The target is a glutathione peroxidase from Tremellomycetes.

Target sequence: MADVYSYSLQTSKGELRLSDYKDKDILVVNVASRCGLTPQYKDLQALSEKHAGKLAVVGQPCNQFKAQEPGTDEEIVQFCEVNYGVTFPIARKGDVNGPTATPLYQYLKSHAEPPVKDIDWNFSKFLVKPGGKISWFPARSTTVSDVEAAL

Starting minibinder sequence: NSEQRRELAYDLLDRFLEGLYEEAERRGIDINSPEFYELRSAGNEAVESILMGAVARMDAAEAAQ

Here is the predicted structure of the unmutated complex.
């Protein structure tokens, strides 16, 4: 049976294999460039820098929430770098809900404690603790500070 | 209720941003320019502050009943 560490993502920094991060917390965030929550990239970057030795942050651009991520993969990476100084990996754009959700997101949703049927909005977060425990932080009811408290 | 008010506020913020991008496109404004991003960022902050402030006041009034 596959575990969370059997997954990888294609990102702006190359292939990110979750098996390379077993000793760290991993924060997986679905993101968008045209959302009211897009300024949260600033807090995510700060979190990534503050905990660089023990936390890996990866952004998953997703166009499923009111089509707020319409750009190409290149445009999305450029947006993050230019406007927010993002240095953590940005995955190729992909789905997080429904039958077209990426294999990683299907796993995260079904194995979170408690399981998640549908991701609620842009900037929803999954925190993977060392050992593979998965927690979900809904986009509109939690903050980056809530995630930090759980590290 | 508080959750419904909060959801409406975030929906209104997103509609404001949608209008800003639509207007930029109509005028041929470069949405990747620093000038557009400053306006977008300032607008986002201002509208969010107003809407969330109103939500907080309504929540407080309801709790005082």
């Amino acid at each position: 049976m596959a575990d969370v560490y059997s997954y990888s993502l294609q990102t702006s920094k190359g292939e990110l294999r979750l098996s390379d991060y077993k000793d760290k917390d991993i924060l997986v965030v679905n993101v968008a460039s045209r959302c009211g929550l897009t300024p949260q990239y600033k807090d995510l970057q700060a979190l990534s820098e503050k905990h660089a030795g023990k936390l890996a942050v990866v952004g998953q651009p997703c166009n499923q929430f009111k089509a707020q991520e319409p750009g190409t993969d290149e445009e999305i990476v450029q947006f993050c770098e230019v406007n927010y100084g993002v240095t953590f990996p940005i995955a190729r754009k992909g789905d997080v809900n429904g039958p077209t959700a990426t294999p990683l997101y299907q796993y995260l949703k079904s194995h979170a404690e408690p399981p998640v049927k549908d991701i609620d909005w842009n900037f929803s977060k999954f925190l993977v603790k060392p050992g593979g425990k998965i927690s979900w932080f809904p986009a509109r009811s939690t903050t980056v500070s809530d995630v930090e408290a759980a590290l | 209720n508080s959750e419904q008010r909060r959801e409406l506020a975030y929906d209104l913020l997103d509609r404001f941003l949608e209008g800003l991008y639509e207007e930029a496109e109509r005028r041929g404004i470069d949405i990747n320019s620093p000038e557009f991003y400053e306006l977008r960022s300032a607008g986002n902050e201002a509208v969010e502050s107003i809407l969330m402030g109103a939500v907080a006041r309504m929540d407080a009034a309801e709790a005082a009943q």

All structures and binding changes described here are computational predictions rather than experimental observations.

The first mutant combines Y10Q and R40L. In the starting binder, Tyr10 of helix 1 rests against target Leu37 and Arg140, while Arg40 of helix 2 hydrogen-bonds to the backbone of target Cys35. Predicted binding is greatly reduced, and no reliable bound arrangement emerges. Losing either the aromatic surface or the hydrogen-bond donor could be responsible. The starting design remains the incumbent, the best design so far and the parent of the next mutant.

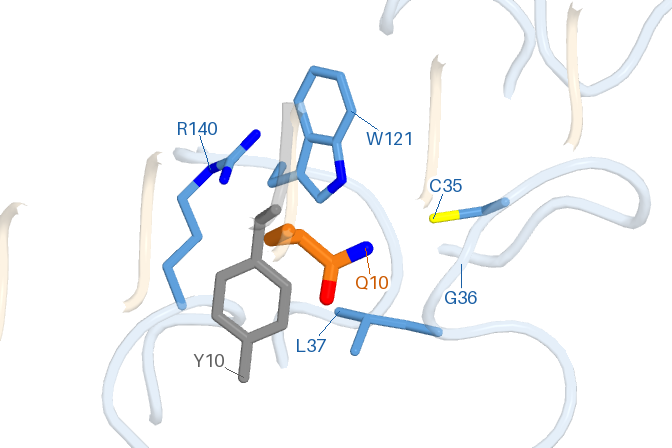
Y10Q near target Leu37 and Arg140, with the old side chain in gray, the new one in orange and target residues in blue. These views use one predicted model apiece and draw its polar contacts as dashes; the discussion ignores those that don't recur across predictions.

Y37F removes the hydroxyl from binder Tyr37, which lies against target Phe79, Asn83 and Tyr84 and hydrogen-bonds to the last of these. The result is greatly improved predicted binding. Phe37 keeps all three neighbors without the hydrogen bond. Elsewhere, binder Leu17 now meets target Cys35, and binder Arg15 comes close to the similarly charged target Lys66. The aromatic patch probably prefers a nonpolar ring, since a hydroxyl can cost more to withdraw from water than its hydrogen bond repays. This mutant becomes the incumbent.

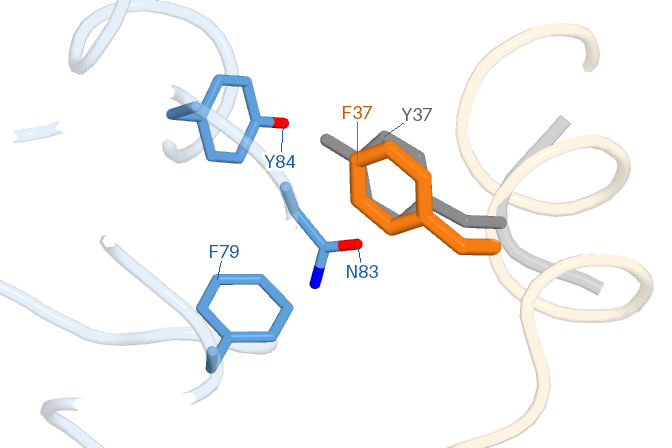
Y37F beside target Phe79, Asn83 and Tyr84.

F37H puts an imidazole in place of the phenyl ring on that same patch. Predicted binding is sharply reduced. His37 still touches target Asn83 and Tyr84 but loses Phe79, and binder Asp14 no longer rests against target Trp121. A smaller, more polar ring apparently covers this surface less well.

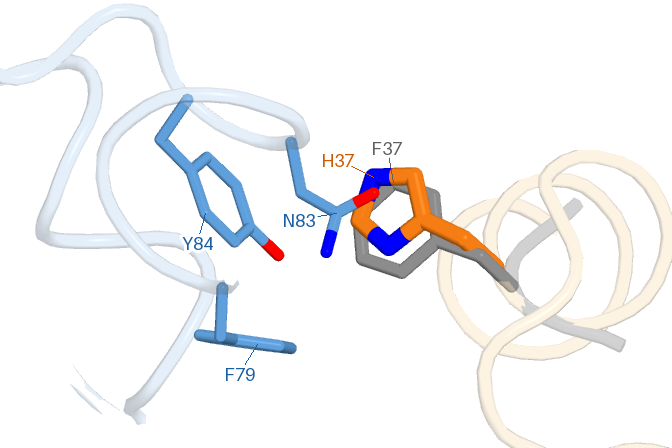
F37H beside target Phe79, Asn83 and Tyr84.

The next mutant pairs I31T with N44Q. Binder Ile31, in a loop, only grazes target Arg34, whereas binder Asn44 hydrogen-bonds to the backbone of target Gly36 and lies against Gly36 and Pro39. Predicted binding is essentially unchanged. Thr31 stays peripheral, and Gln44 preserves the hydrogen bond and the proline contact, suggesting that a longer amide can serve here. The incumbent is retained.

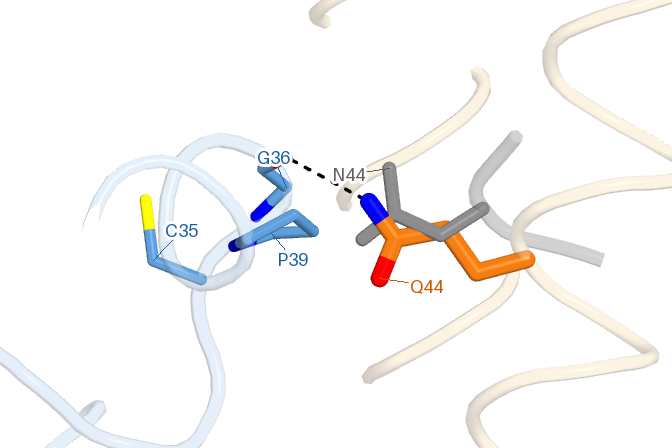
N44Q near target Cys35, Gly36 and Pro39.

L17F and N44D alter binder Leu17, which touches target Cys35, and binder Asn44, the partner of target Gly36. This time predicted binding is greatly reduced, and the binder cannot be placed with confidence. Phenylalanine may crowd the target loop, while aspartate brings a charge and cannot donate a hydrogen bond as an amide does.

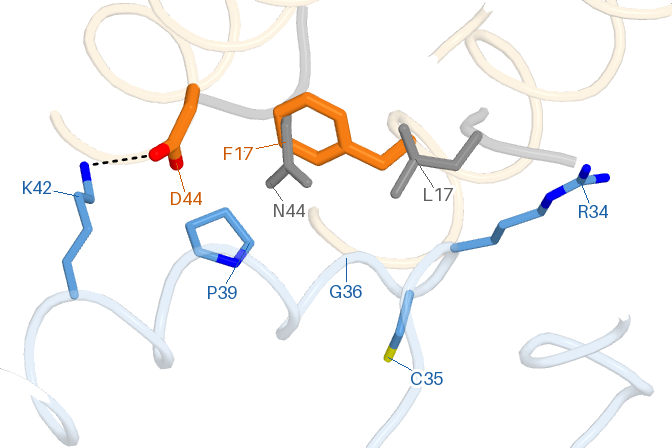
L17F and N44D around target Cys35, Gly36 and Pro39.

E7D and L17A shorten two binder side chains: Glu7, which forms a salt bridge with target Arg140, and Leu17, beside target Cys35. Predicted binding is reduced. Both replacements scarcely reach the target, and binder Arg40 and Asn44 lose their hydrogen bonds to the backbone of target Cys35 and Gly36. New interactions, including one between binder Arg40 and target Ser33, suggest a shifted fit that fails to compensate.

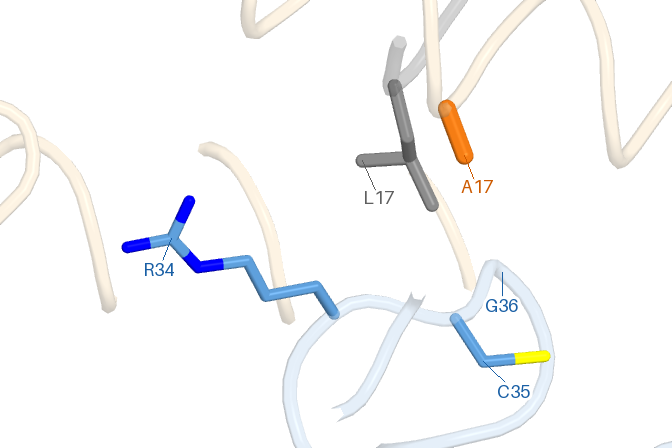
L17A near target Arg34, Cys35 and Gly36.

E7N neutralizes the same bridging glutamate, and its companion R15D reverses the charge of binder Arg15, next to target Lys66. Predicted binding is improved. Asn7 makes little contact with target Arg140, but binder Asp15 and Glu18 both form salt bridges with target Lys66. Turning repulsion into attraction is the likely benefit, although neither mutation is tested alone. Both pass into the new incumbent.

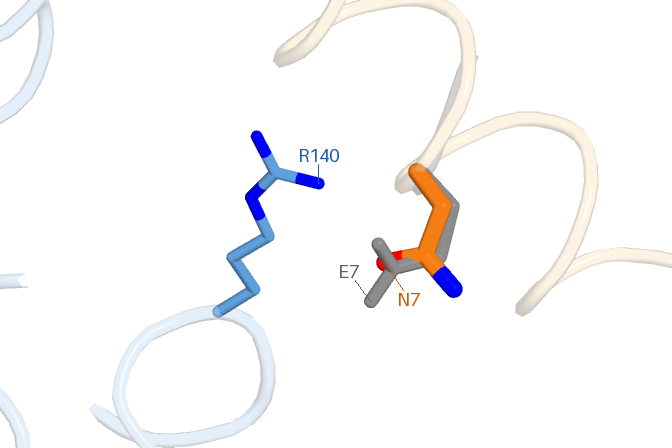
E7N near target Arg140.

D14T and F37A change both helices. Binder Asp14 forms a salt bridge with target Arg140 and hydrogen-bonds to target Gln68, Trp121 and the Gly36 backbone, while binder Phe37 covers the aromatic patch. The pair greatly reduces predicted binding and leaves no dependable model of the complex. Threonine lacks the charge and alanine the ring, so both sites may suffer.

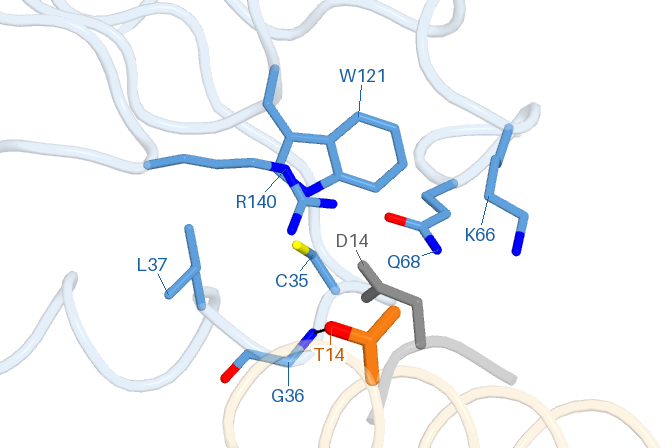
D14T among target Gly36, Gln68, Trp121 and Arg140.

L17E and N44Y replace the binder's leucine at target Cys35 and its asparagine at target Gly36 and Pro39. Predicted binding is strongly reduced, with the bound position too uncertain to assign contacts. A charge at a nonpolar contact, or a bulky ring close to the target backbone, could each spoil the fit.

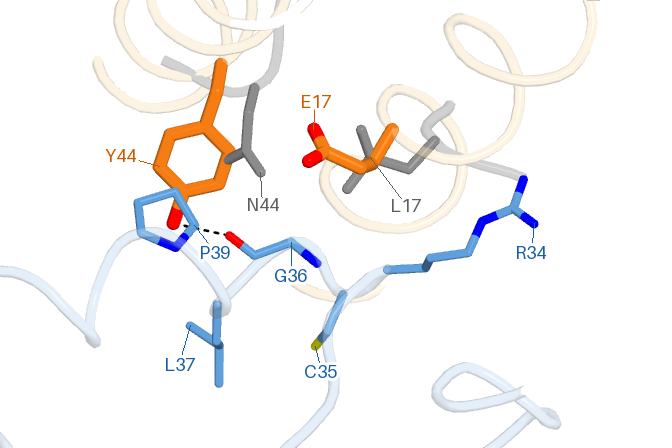
L17E and N44Y around target Cys35, Gly36 and Pro39.

In the mutant carrying Y10D and R40Y, the binder gives up the tyrosine against target Leu37 and Arg140 and the arginine bonded to target Cys35. A large reduction in predicted binding follows. Tyr40 retains a hydrogen bond to that backbone, but Asp10 hardly reaches target Arg140, and binder Asn44 slips off target Pro39. Lost packing is a plausible cause, and an acid near an arginine evidently need not form a salt bridge.

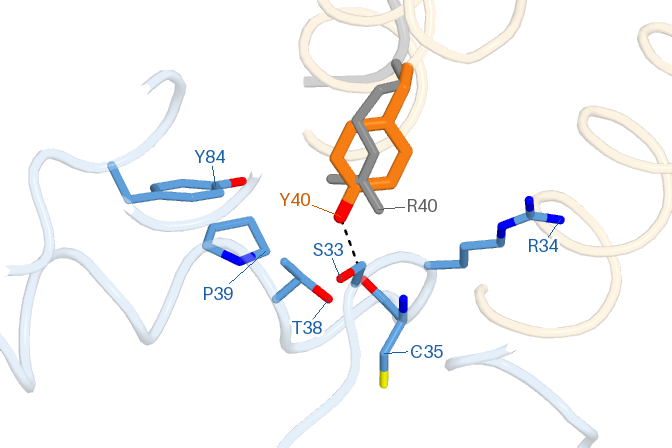
R40Y near target Cys35, Pro39 and Tyr84.

D14F and F37S place a ring in the polar network of binder Asp14 and a small polar group where binder Phe37 meets the aromatic patch. Predicted binding is greatly reduced, and no trustworthy complex results. Each replacement appears to offer the opposite of the chemistry its surroundings favor.

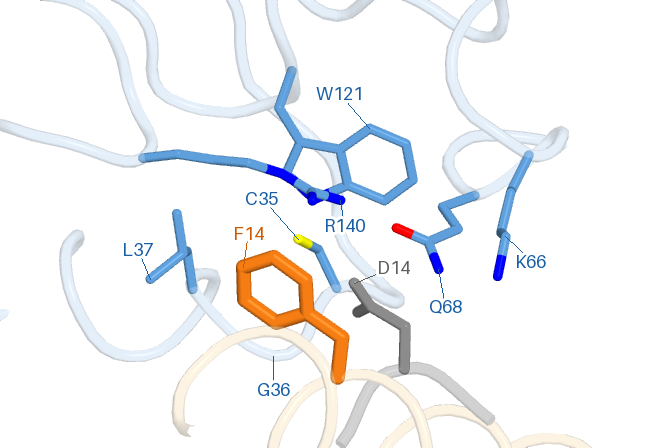
D14F among target Gly36, Gln68, Trp121 and Arg140.

D11G and E25R concern two salt bridges in the incumbent, from binder Asp11 to target Arg140 and from binder Glu25 to target Arg34. Together they reduce predicted binding. Gly11 only brushes the target, Arg25 finds no steady partner, and binder Leu17 leaves target Cys35. The lost charge pairs probably matter, and glycine may also loosen the helix.

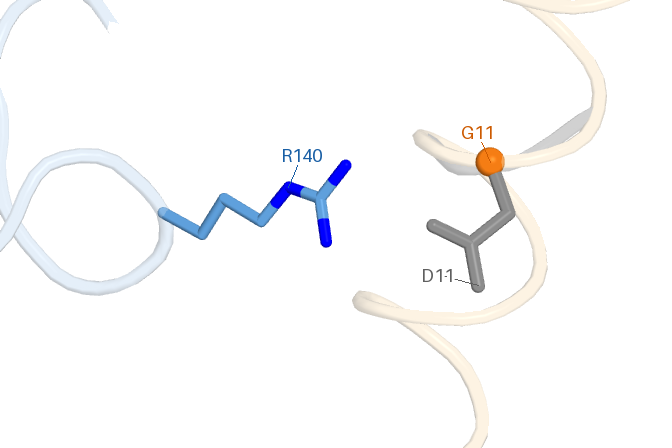
D11G near target Arg140.

E18N and R27A replace binder Glu18, which pairs with target Lys66, and binder Arg27, which has no lasting target contact. Here predicted binding is improved. Asn18 hydrogen-bonds to the backbone of target Lys66 and both bonds to and rests against target Gln68. Binder Asp14 also settles against that glutamine, although binder Tyr10 loses target Leu37. The short amide seems the likelier contributor, but an indirect effect of Ala27 cannot be excluded. This mutant takes over as the incumbent.

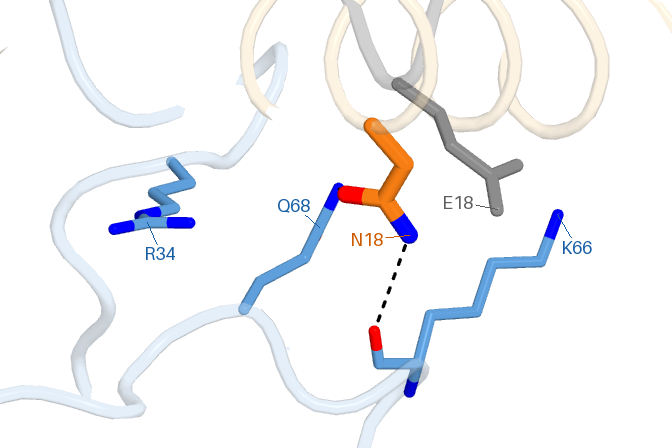
E18N near target Arg34, Lys66 and Gln68.

D14N and F37N substitute amides for the binder's acid at target Arg140 and its ring at target Phe79, Asn83 and Tyr84. Predicted binding is reduced. Asn14 keeps hydrogen bonds to target Gly36 and Gln68 but loses the salt bridge and the bond to target Trp121. Asn37 touches target Phe79 and Asn83 and hydrogen-bonds to Tyr84. Partial preservation of both sites may explain why the penalty is milder than for the other paired mutations at these positions.

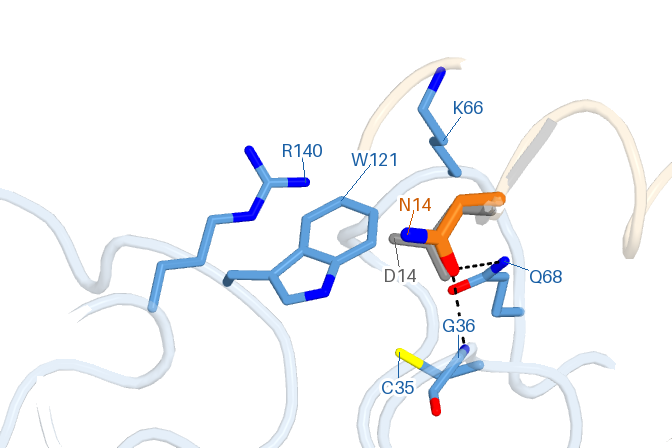
D14N among target Gly36, Gln68, Trp121 and Arg140.

D14A removes the carboxylate from the same polar network, while L17F enlarges the binder's contact residue at target Cys35. The combination leaves predicted binding much reduced and the binder without a well-defined position. Both mutants containing Phe17 fare poorly, but each carries another mutation that could account for the loss.

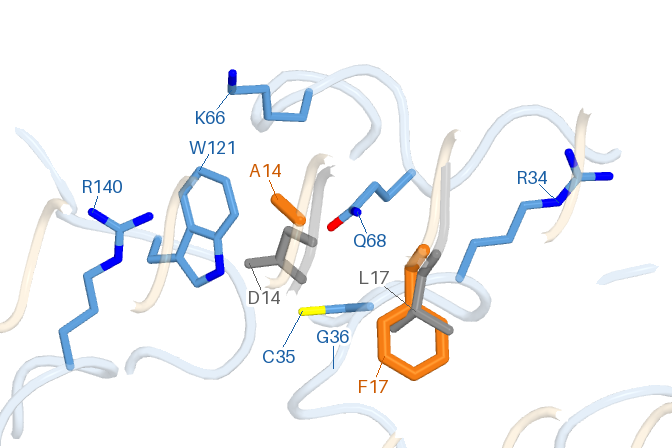
D14A and L17F near target Cys35, Gly36, Trp121 and Arg140.

D14F is next paired with R40Q, changing the binder residues that hydrogen-bond to the backbone of target Gly36 and Cys35, respectively. Predicted binding is greatly reduced, and the contacts cannot be modelled reliably. A phenyl ring cannot reproduce the aspartate's polar interactions, and glutamine may lack the reach of arginine.

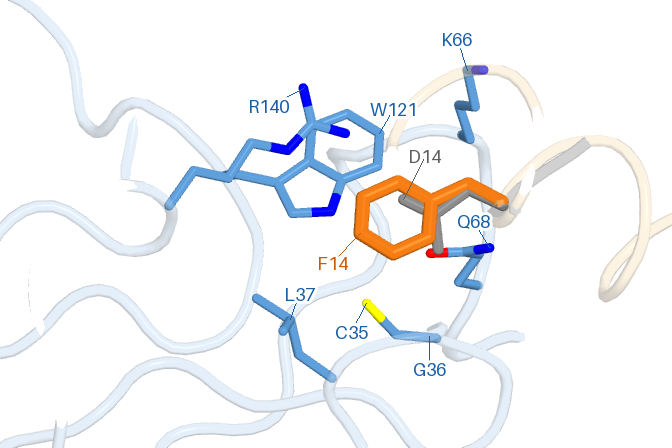
D14F, overlaid on the incumbent's pose, among target Gly36, Gln68, Trp121 and Arg140.

Y21E and F37S replace two binder rings, Tyr21 against target Arg34 and Phe37 on the aromatic patch. The reduction in predicted binding is large. Glu21 barely reaches the arginine despite its complementary charge. Ser37 touches and hydrogen-bonds to target Asn83 alone, and binder Asp14 loses its hold on target Trp121. The broad ring surfaces may therefore help seat the rest of the interface.

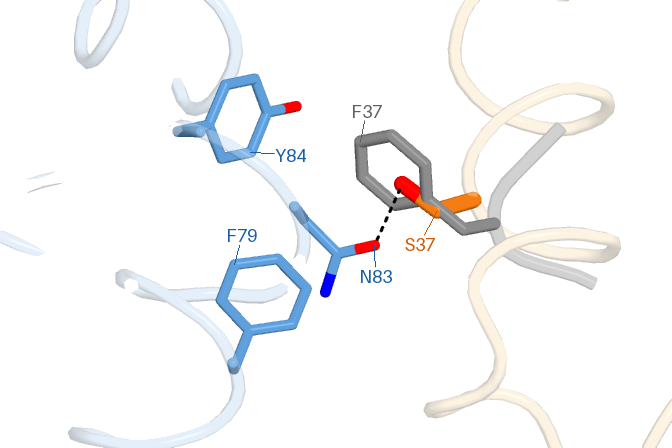
F37S beside target Phe79, Asn83 and Tyr84.

L8A and G19A change binder Leu8 and Gly19, neither of which makes steady contact with the target. Predicted binding stays about the same. Neither alanine engages the target, consistent with both positions lying outside the interface, and the incumbent is kept.

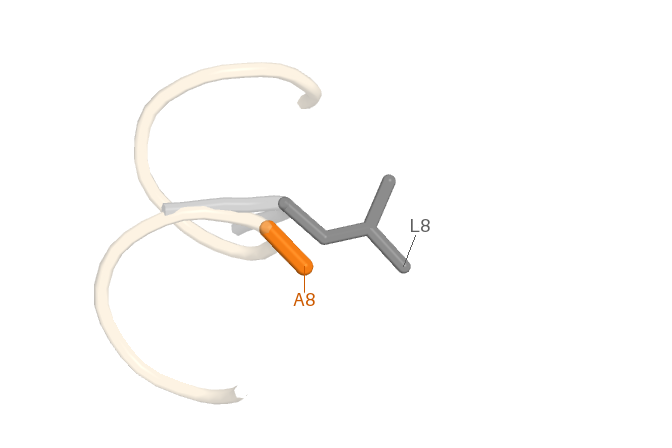
L8A, with no target residue close enough to be drawn.

The best design overall carries E7N, R15D, E18N, R27A and Y37F. Its predicted binding is greatly improved over the start, and its interface is modelled with confidence.

Final sequence: NSEQRRNLAYDLLDDFLNGLYEEAERAGIDINSPEFFELRSAGNEAVESILMGAVARMDAAEAAQ

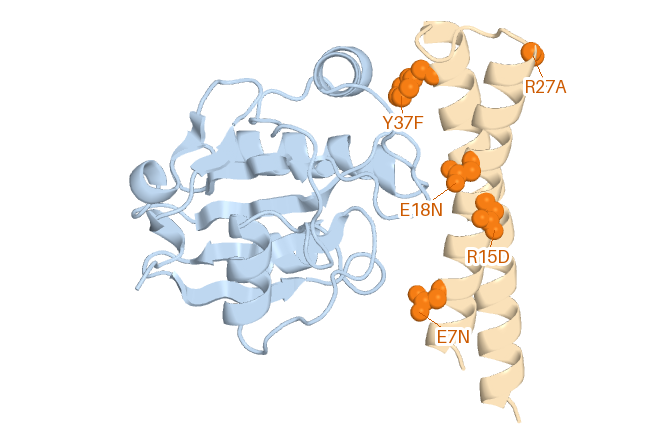
The final complex, with the target in pale blue, the binder in pale orange and side chains that differ from the start as orange spheres.

Against this target, the predictions most clearly favor a nonpolar aromatic ring at binder position 37, facing target Phe79, Asn83 and Tyr84. Phenylalanine outperforms both tyrosine and histidine there. The other preferences are inferred from paired mutations. Binder position 14 favors aspartate, which links target Gly36, Gln68, Trp121 and Arg140. Along the target backbone at Cys35 and Gly36, the favored binder offers leucine at 17, arginine at 40 and a neutral amide at 44.

Around this center, the predictions favor binder acids at 11, 15 and 25, facing target Arg140, Lys66 and Arg34, respectively. They also favor asparagine at 18 for target Gln68, and tyrosines at 10 and 21 to lie against the two target arginines. Binder positions 7, 8, 19, 27 and 31 appear more permissive. The changes to avoid are a positive charge beside target Lys66, loss of the carboxylate at binder position 14, small or polar replacements for the contacting rings, and probably added charge or aromatic bulk at binder positions 17 and 44.